# A nanobody against a minor tail protein

The nanobody covered a largely nonpolar surface of a minor tail protein, made up of one face of a helix, the neighboring strands and a loop near the C-terminus. All structures and binding outcomes described here were computed, not measured in a laboratory.

Target sequence, possibly a single domain of the protein: MAGAADAFKIAAVEAIGALGGLISLHSGDPGTTGANEISGGSYSRLTTTWGSGAIVSGGPNNGKARIVGSTLQFNVPGGTSISYYSVRASNGTFLYARPLTPGVTLNADGVVDVTPEHVYDLETS

Starting nanobody: QLQLVESGGGLVQAGGSMRLSCAASRNISNALVGWHRQAPGKQRELVAKIFLTVTYYADSVKGRFTISRDNTKNTVYLQMNSLKVEDTAVYYCAAHLFVNRLRYWGQGTQVTVSS

Co-folded model of the target and the binder:
């Protein structure tokens, strides 16, 4: 009977989603301040819509709660490498970052699809 | 980097109440904060935890204990009502930081429930 523990994890990951959904793209580690954000061309930050939290079945995150945001289509200038995205409050305040695995390098102006997610992993059992 | 100091423990009669405090040296509003306890000869066990506004209680304390926090004081509380002798333990506060995923423990406070 893991219902109450799973319910806590689902509620926790949904509460993390409620902190914000404004997404920025980065050419390097954003750190704790949102450093290395890309710029230029028609690039702008986009807002994801978070879905409901759910427990992951299988893989390395089996048993953890996960929330997935709507896929975003970013305009990215050519010559840009992207290795991270950041999640921000609606007012732009940096909250946290996630690596893109794999990263993306564009030779010409293009569109990069990002599907944001967060896995609640503050507990490991 | 983060220090947690528990207080409020002591001796109380069965049926009584006690409030524990966990004071943090810096902001913990986005941390998972939990109370754990360890009775002599037993494993440390989770009692209650809070993350943002979401709470969880072990079945053994549900309905009797309440976890809460005051973010203006960087403090998390455990209100313990209807105490039983089996609640006797050292109570520890733990904070698991969201931003860096590190977990920190306090030194513990003794709670002794006499019959």

Residues were numbered sequentially along each chain, not by an antibody scheme. Each mutant was compared with its parent sequence, the best design up to that point.

## CDR2 on the helix, CDR3 beside the strands

The first mutant was K49V/L52W. In the binder's CDR2, Lys49 had rested against target Phe8 and formed a salt bridge with Glu123, while Leu52 had touched target Ala15. Predicted affinity fell sharply. No reliable pose emerged, so either the lost charge pair or the bulky tryptophan could have been responsible.

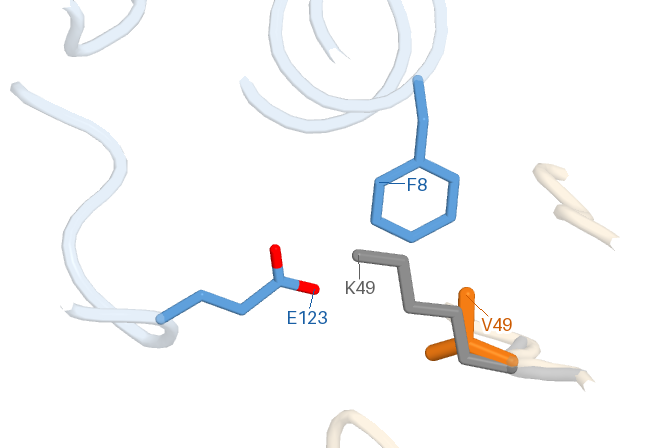
K49V overlaid on the parent's pose near target Phe8 and Glu123, with the old side chain gray, the new one orange and target residues blue. Only one of the repeated predictions is pictured each time, with dashes for its possible hydrogen bonds; the text counts only contacts that most of the models share.

F51Y added a hydroxyl to a binder ring that had sat among target Ala12, Ile16 and Leu122. This mutant came out far behind in the prediction. Its placement was uncertain, but burying a polar group among these aliphatic side chains was probably costly.

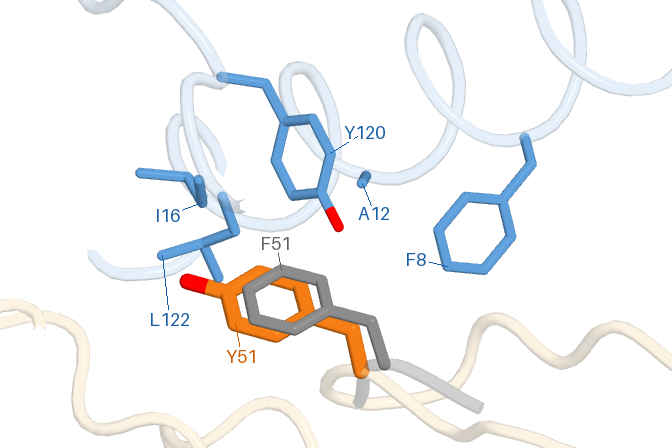
F51Y with target Phe8, Ala12, Ile16, Tyr120 and Leu122.

K49N/L52K/T55V/R101Y changed binder Lys49 and Leu52 again, along with Thr55, which had grazed target Phe8, and CDR3's Arg101, which had formed a salt bridge with target Asp121. Predicted affinity decreased. The new contacts could not be assigned; removing both salt bridges may have contributed.

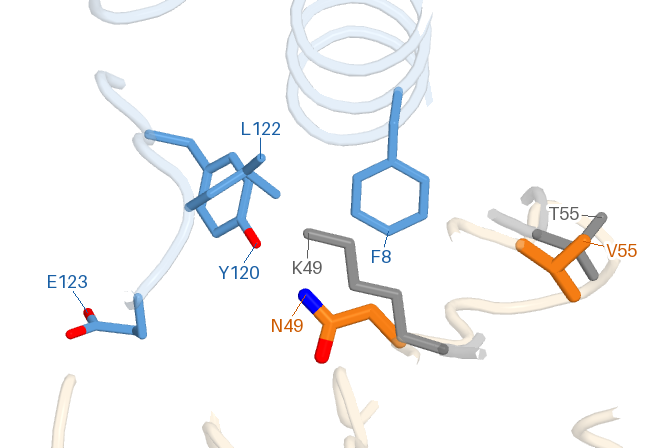
K49N and T55V with target Phe8, Tyr120, Leu122 and Glu123.

K49G/T55D/F98D/R101K revisited three of those positions and replaced binder Phe98, which had lain against target Ile16, Tyr96 and His118. The prediction put it far behind the parent sequence, with no dependable pose. A carboxylate on that largely hydrophobic patch was one plausible cause among several.

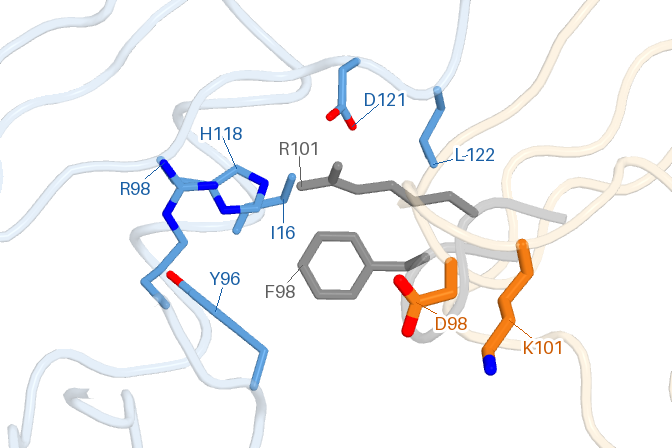
F98D and R101K overlaid on the parent's pose near target Ile16, Tyr96, His118 and Asp121.

K49Y/H96M replaced binder Lys49 together with His96, which had contacted target Leu122 and hydrogen-bonded to its backbone. Predicted affinity fell steeply, leaving the starting design as the parent sequence. The complex was poorly defined, though neither new side chain could have reproduced the old salt bridge or backbone hydrogen bond.

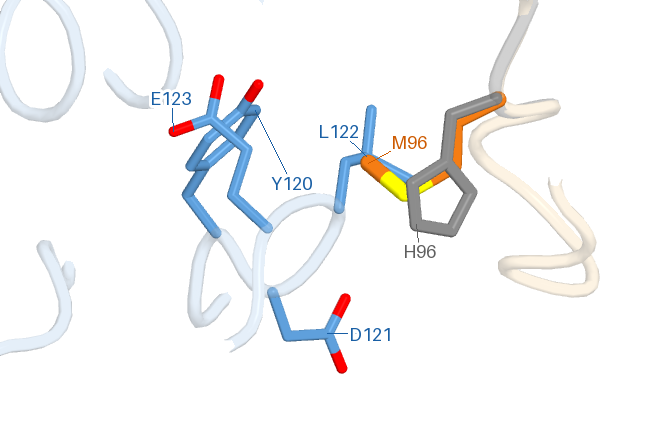
H96M overlaid on the parent's pose near target Tyr120, Asp121, Leu122 and Glu123.

F51I/H96V exchanged two binder rings that had both touched target Leu122 for smaller, β-branched side chains. Predicted affinity rose greatly, and both substitutions were carried forward. Binder Ile51 sat against target Phe8, Ala12 and Ile16, while Val96 kept the Leu122 contact without a hydrogen bond. Compact aliphatic groups seemed to fit this nonpolar surface better, although neither substitution was tested alone.

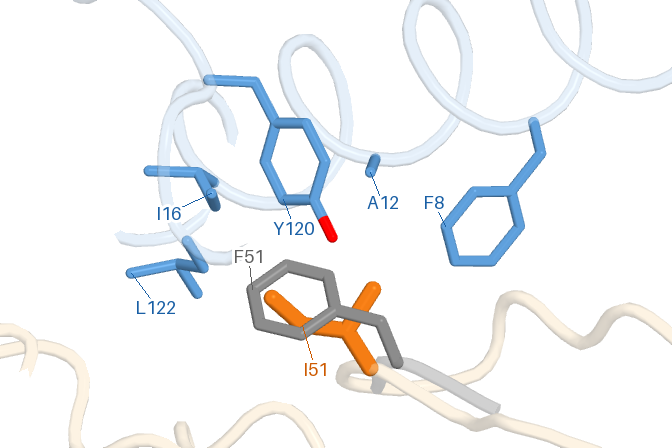
F51I with target Phe8, Ala12, Ile16, Tyr120 and Leu122.

## The rim and the C-terminal loop

R101L removed a binder charge that had paired with target Asp121 while also lying near the like charge of target Arg98. The mutant came out far behind in the prediction. Leu101 touched target His118, which binder Phe98 no longer reached, and several contacts along the helix changed. The salt bridge had apparently been worth more than any relief from repulsion.

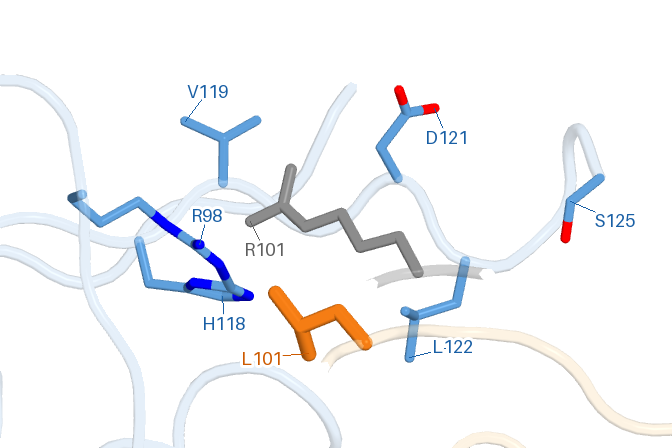
R101L with target Arg98, His118, Asp121 and Leu122.

T55V swapped a hydroxyl for a methyl on a CDR2 residue that had only brushed target Phe8. Predicted affinity was essentially unchanged, and the parent sequence was retained. Valine made the same glancing contact, suggesting that this position contributed little.

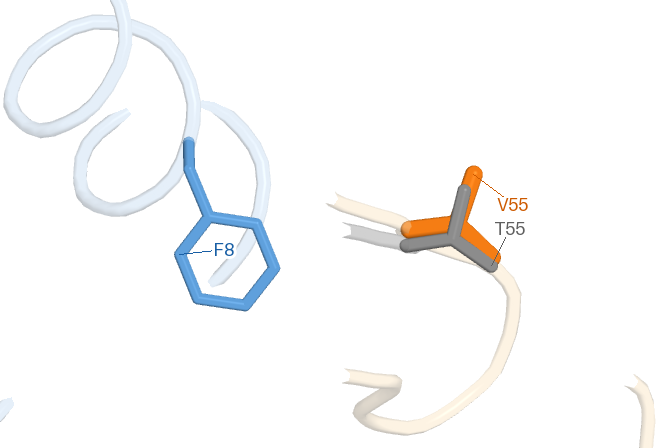
T55V with target Phe8.

L32K/V96F/F98T/V99Q spanned CDR1 and CDR3. Binder Leu32 had touched target Leu122 and Glu123, binder Val96 and Phe98 had also met Leu122, and binder Val99 had touched target Thr32. Predicted affinity decreased sharply. No trustworthy pose was obtained, but adding charge and bulk around Leu122 while removing the Phe98 ring may have disrupted the hydrophobic center of the interface.

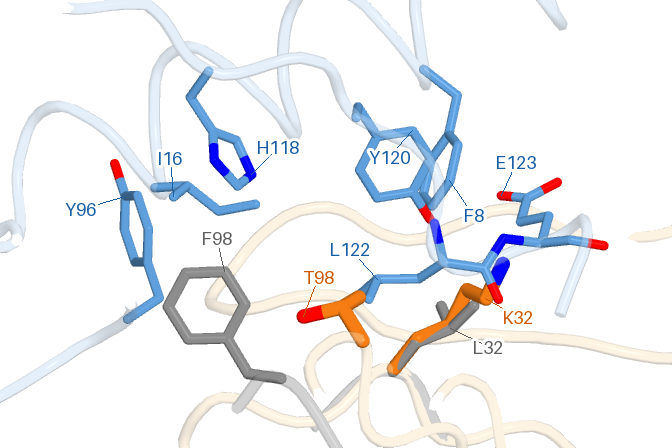
F98T and L32K overlaid on the parent's pose near target Ile16, Tyr96, His118, Leu122 and Glu123.

L97D/V99A/N100T/R103K altered the periphery of CDR3. Binder Leu97 had skimmed target Leu122, Val99 had rested on target Thr32, Asn100 had lacked a steady partner, and Arg103 had brushed target Leu122, Glu123 and Ser125. This mutant came out ahead in the prediction and became the parent sequence.

Binder Lys103 now hydrogen-bonded to the backbone of target Ser125, whereas Asp97, Ala99 and Thr100 made little or no contact. Target Thr124 gained packing from binder Leu32 and framework His36, plus a hydrogen bond from the latter, while binder Lys49 stopped packing against target Glu123. A closer hold on the end of the target chain was the likely benefit, but no single substitution could be credited.

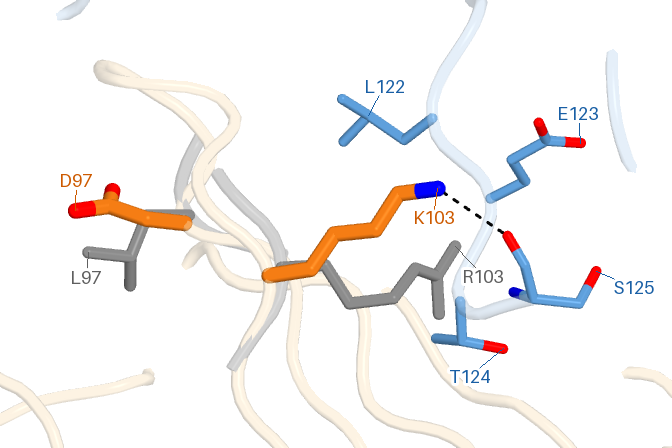
R103K and L97D with target Leu122, Glu123, Thr124 and Ser125.

L102R put a charge at a CDR3 position that had made no consistent contact. The prediction left it about level with the parent sequence, and it was not kept. Arginine did not engage the target either, which probably explained the indifference.

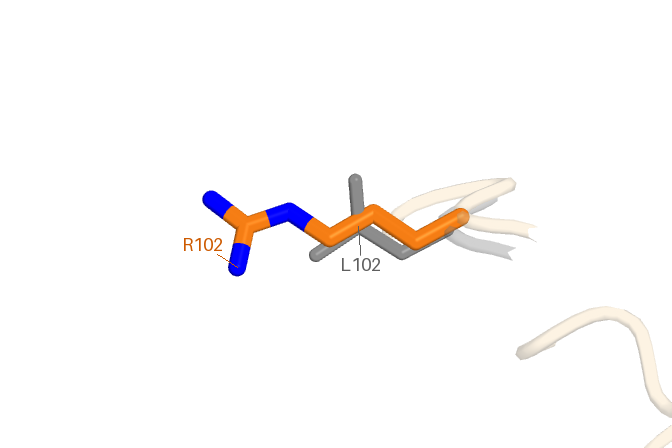
L102R, with no target residue close enough to be drawn.

V96Y enlarged a binder side chain that had nestled against target Leu122 and Thr124. A large fall in predicted affinity followed. The pose shifted, the new tyrosine found no steady partner, and binder Leu32 left target Leu122, Glu123 and Thr124 for Tyr120. The ring was probably too large for the site, and new contacts with target Leu19 and Ser125 did not compensate.

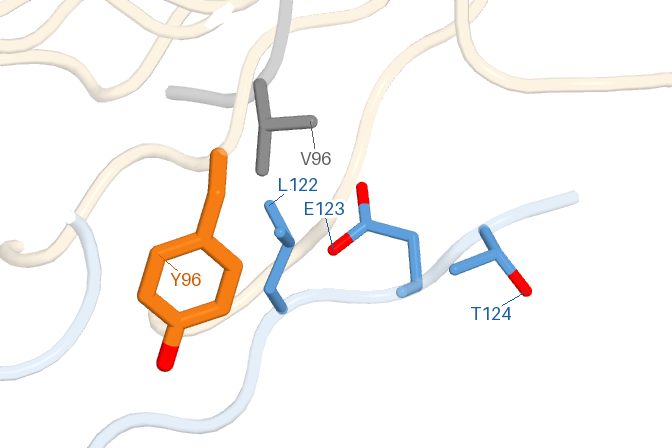
V96Y with target Leu122, Glu123 and Thr124.

L32K/I51L replaced binder Leu32, which had lain along target Leu122, Glu123 and Thr124, and Ile51, which had touched target Phe8 and Ala12. It came out far behind in the prediction. Lys32 hydrogen-bonded to target Ser125 and the Leu122 backbone, and Leu51 met target Ala12, Ile16 and Tyr120. However, binder His36 and Ala94 lost their hold on target Thr124, which may have outweighed the new bonds. The two substitutions' effects could not be separated.

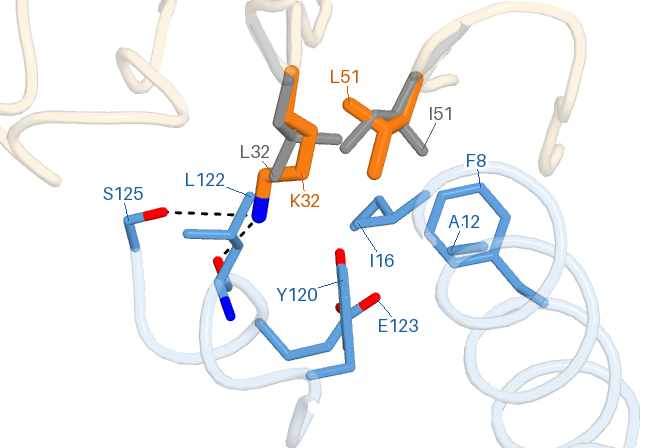
L32K and I51L with target Phe8, Ala12, Ile16, Tyr120, Leu122 and Ser125.

## The helix face and the adjoining strands

V33N/V54D made two binder valines polar: Val33 had lightly touched target Thr124, and Val54 had covered target Phe8 and Ala11. Predicted affinity fell steeply, and the binder could not be placed with confidence. A charge against the nonpolar helix was a likely liability, although Asn33 might also have disturbed the nanobody's fold.

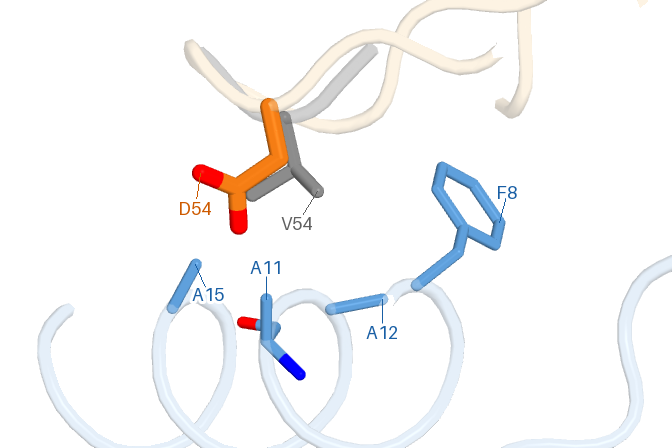
V54D overlaid on the parent's pose near target Phe8, Ala11, Ala12 and Ala15.

F98Y added a hydroxyl to the CDR3 ring that had packed against target Ile16, Tyr96 and His118. Predicted affinity decreased. The tyrosine kept those partners, reached target Leu122 and hydrogen-bonded to His118, so the contacts did not explain the result. The cost of partly burying the hydroxyl was one possibility.

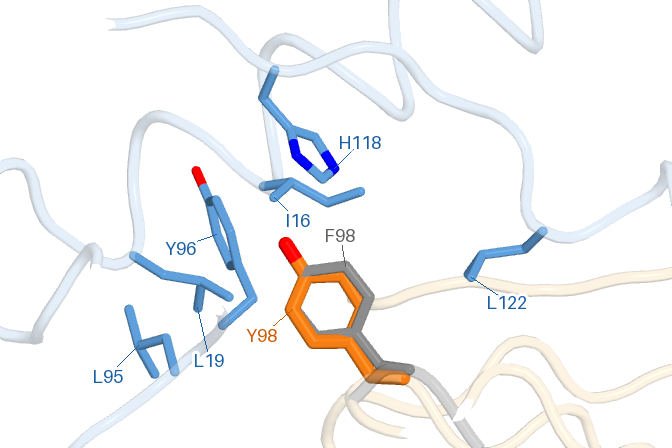
F98Y with target Ile16, Tyr96, His118 and Leu122.

F98L put a smaller aliphatic side chain in place of the same ring, beside target Ile16, Tyr96 and His118. Predicted affinity increased, and the substitution was kept. Binder Leu98 retained Ile16 and Tyr96 but gave up His118, while binder Thr100 settled against target Thr32. Leucine may have let CDR3 sit more comfortably while keeping the patch nonpolar.

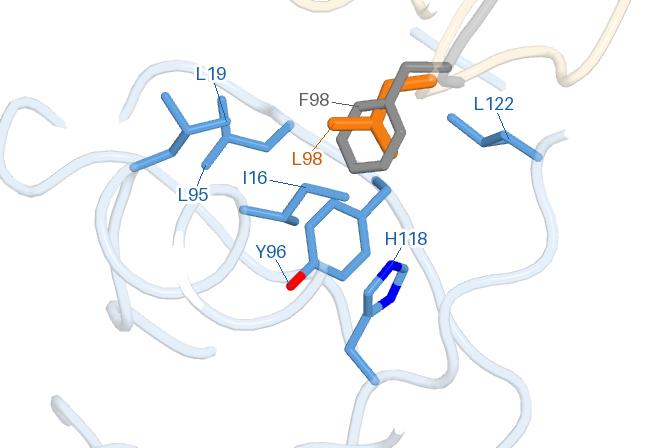
F98L with target Ile16, Tyr96, His118 and Leu122.

## The whole interface

The best design carried F51I/H96V/L97D/F98L/V99A/N100T/R103K. It came out far ahead of the starting nanobody in the prediction, with a confidently modelled interface.

Final nanobody: QLQLVESGGGLVQAGGSMRLSCAASRNISNALVGWHRQAPGKQRELVAKIILTVTYYADSVKGRFTISRDNTKNTVYLQMNSLKVEDTAVYYCAAVDLATRLKYWGQGTQVTVSS

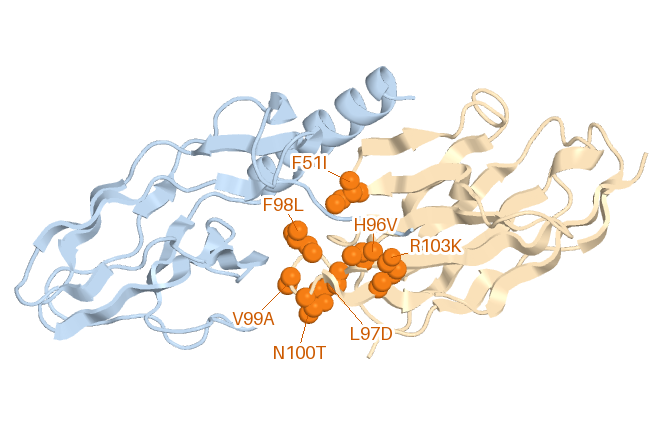
The final complex, with the target pale blue, the binder pale orange and side chains that differ from the start as orange spheres.

The predictions favored compact hydrophobic side chains at the center of the interface: binder Ile51 on target Phe8, Ala12 and Ile16, binder Val96 on target Leu122 and Thr124, and binder Leu98 on target Ile16 and Tyr96. Binder Leu52, Val54 and Tyr56 completed the cover of the helix. The target's C-terminal loop was held by packing from binder Leu32 and Ala94 and by hydrogen bonds from binder His36 and Lys103.

Arginine was favored over leucine at binder position 101, although in the final model it packed against target Leu122 without its earlier salt bridge. Every mutant that replaced binder Lys49 fell behind, but that residue was never changed alone. Binder positions 55 and 102 tolerated their single substitutions without gain.

The predictions disfavored tyrosine at binder positions 51, 96 and 98 and, less certainly because other substitutions came with them, charges at positions 32, 54 and 98. Overall they favored a close nonpolar fit at the center, with hydrogen bonds added at the edge where they left that packing intact.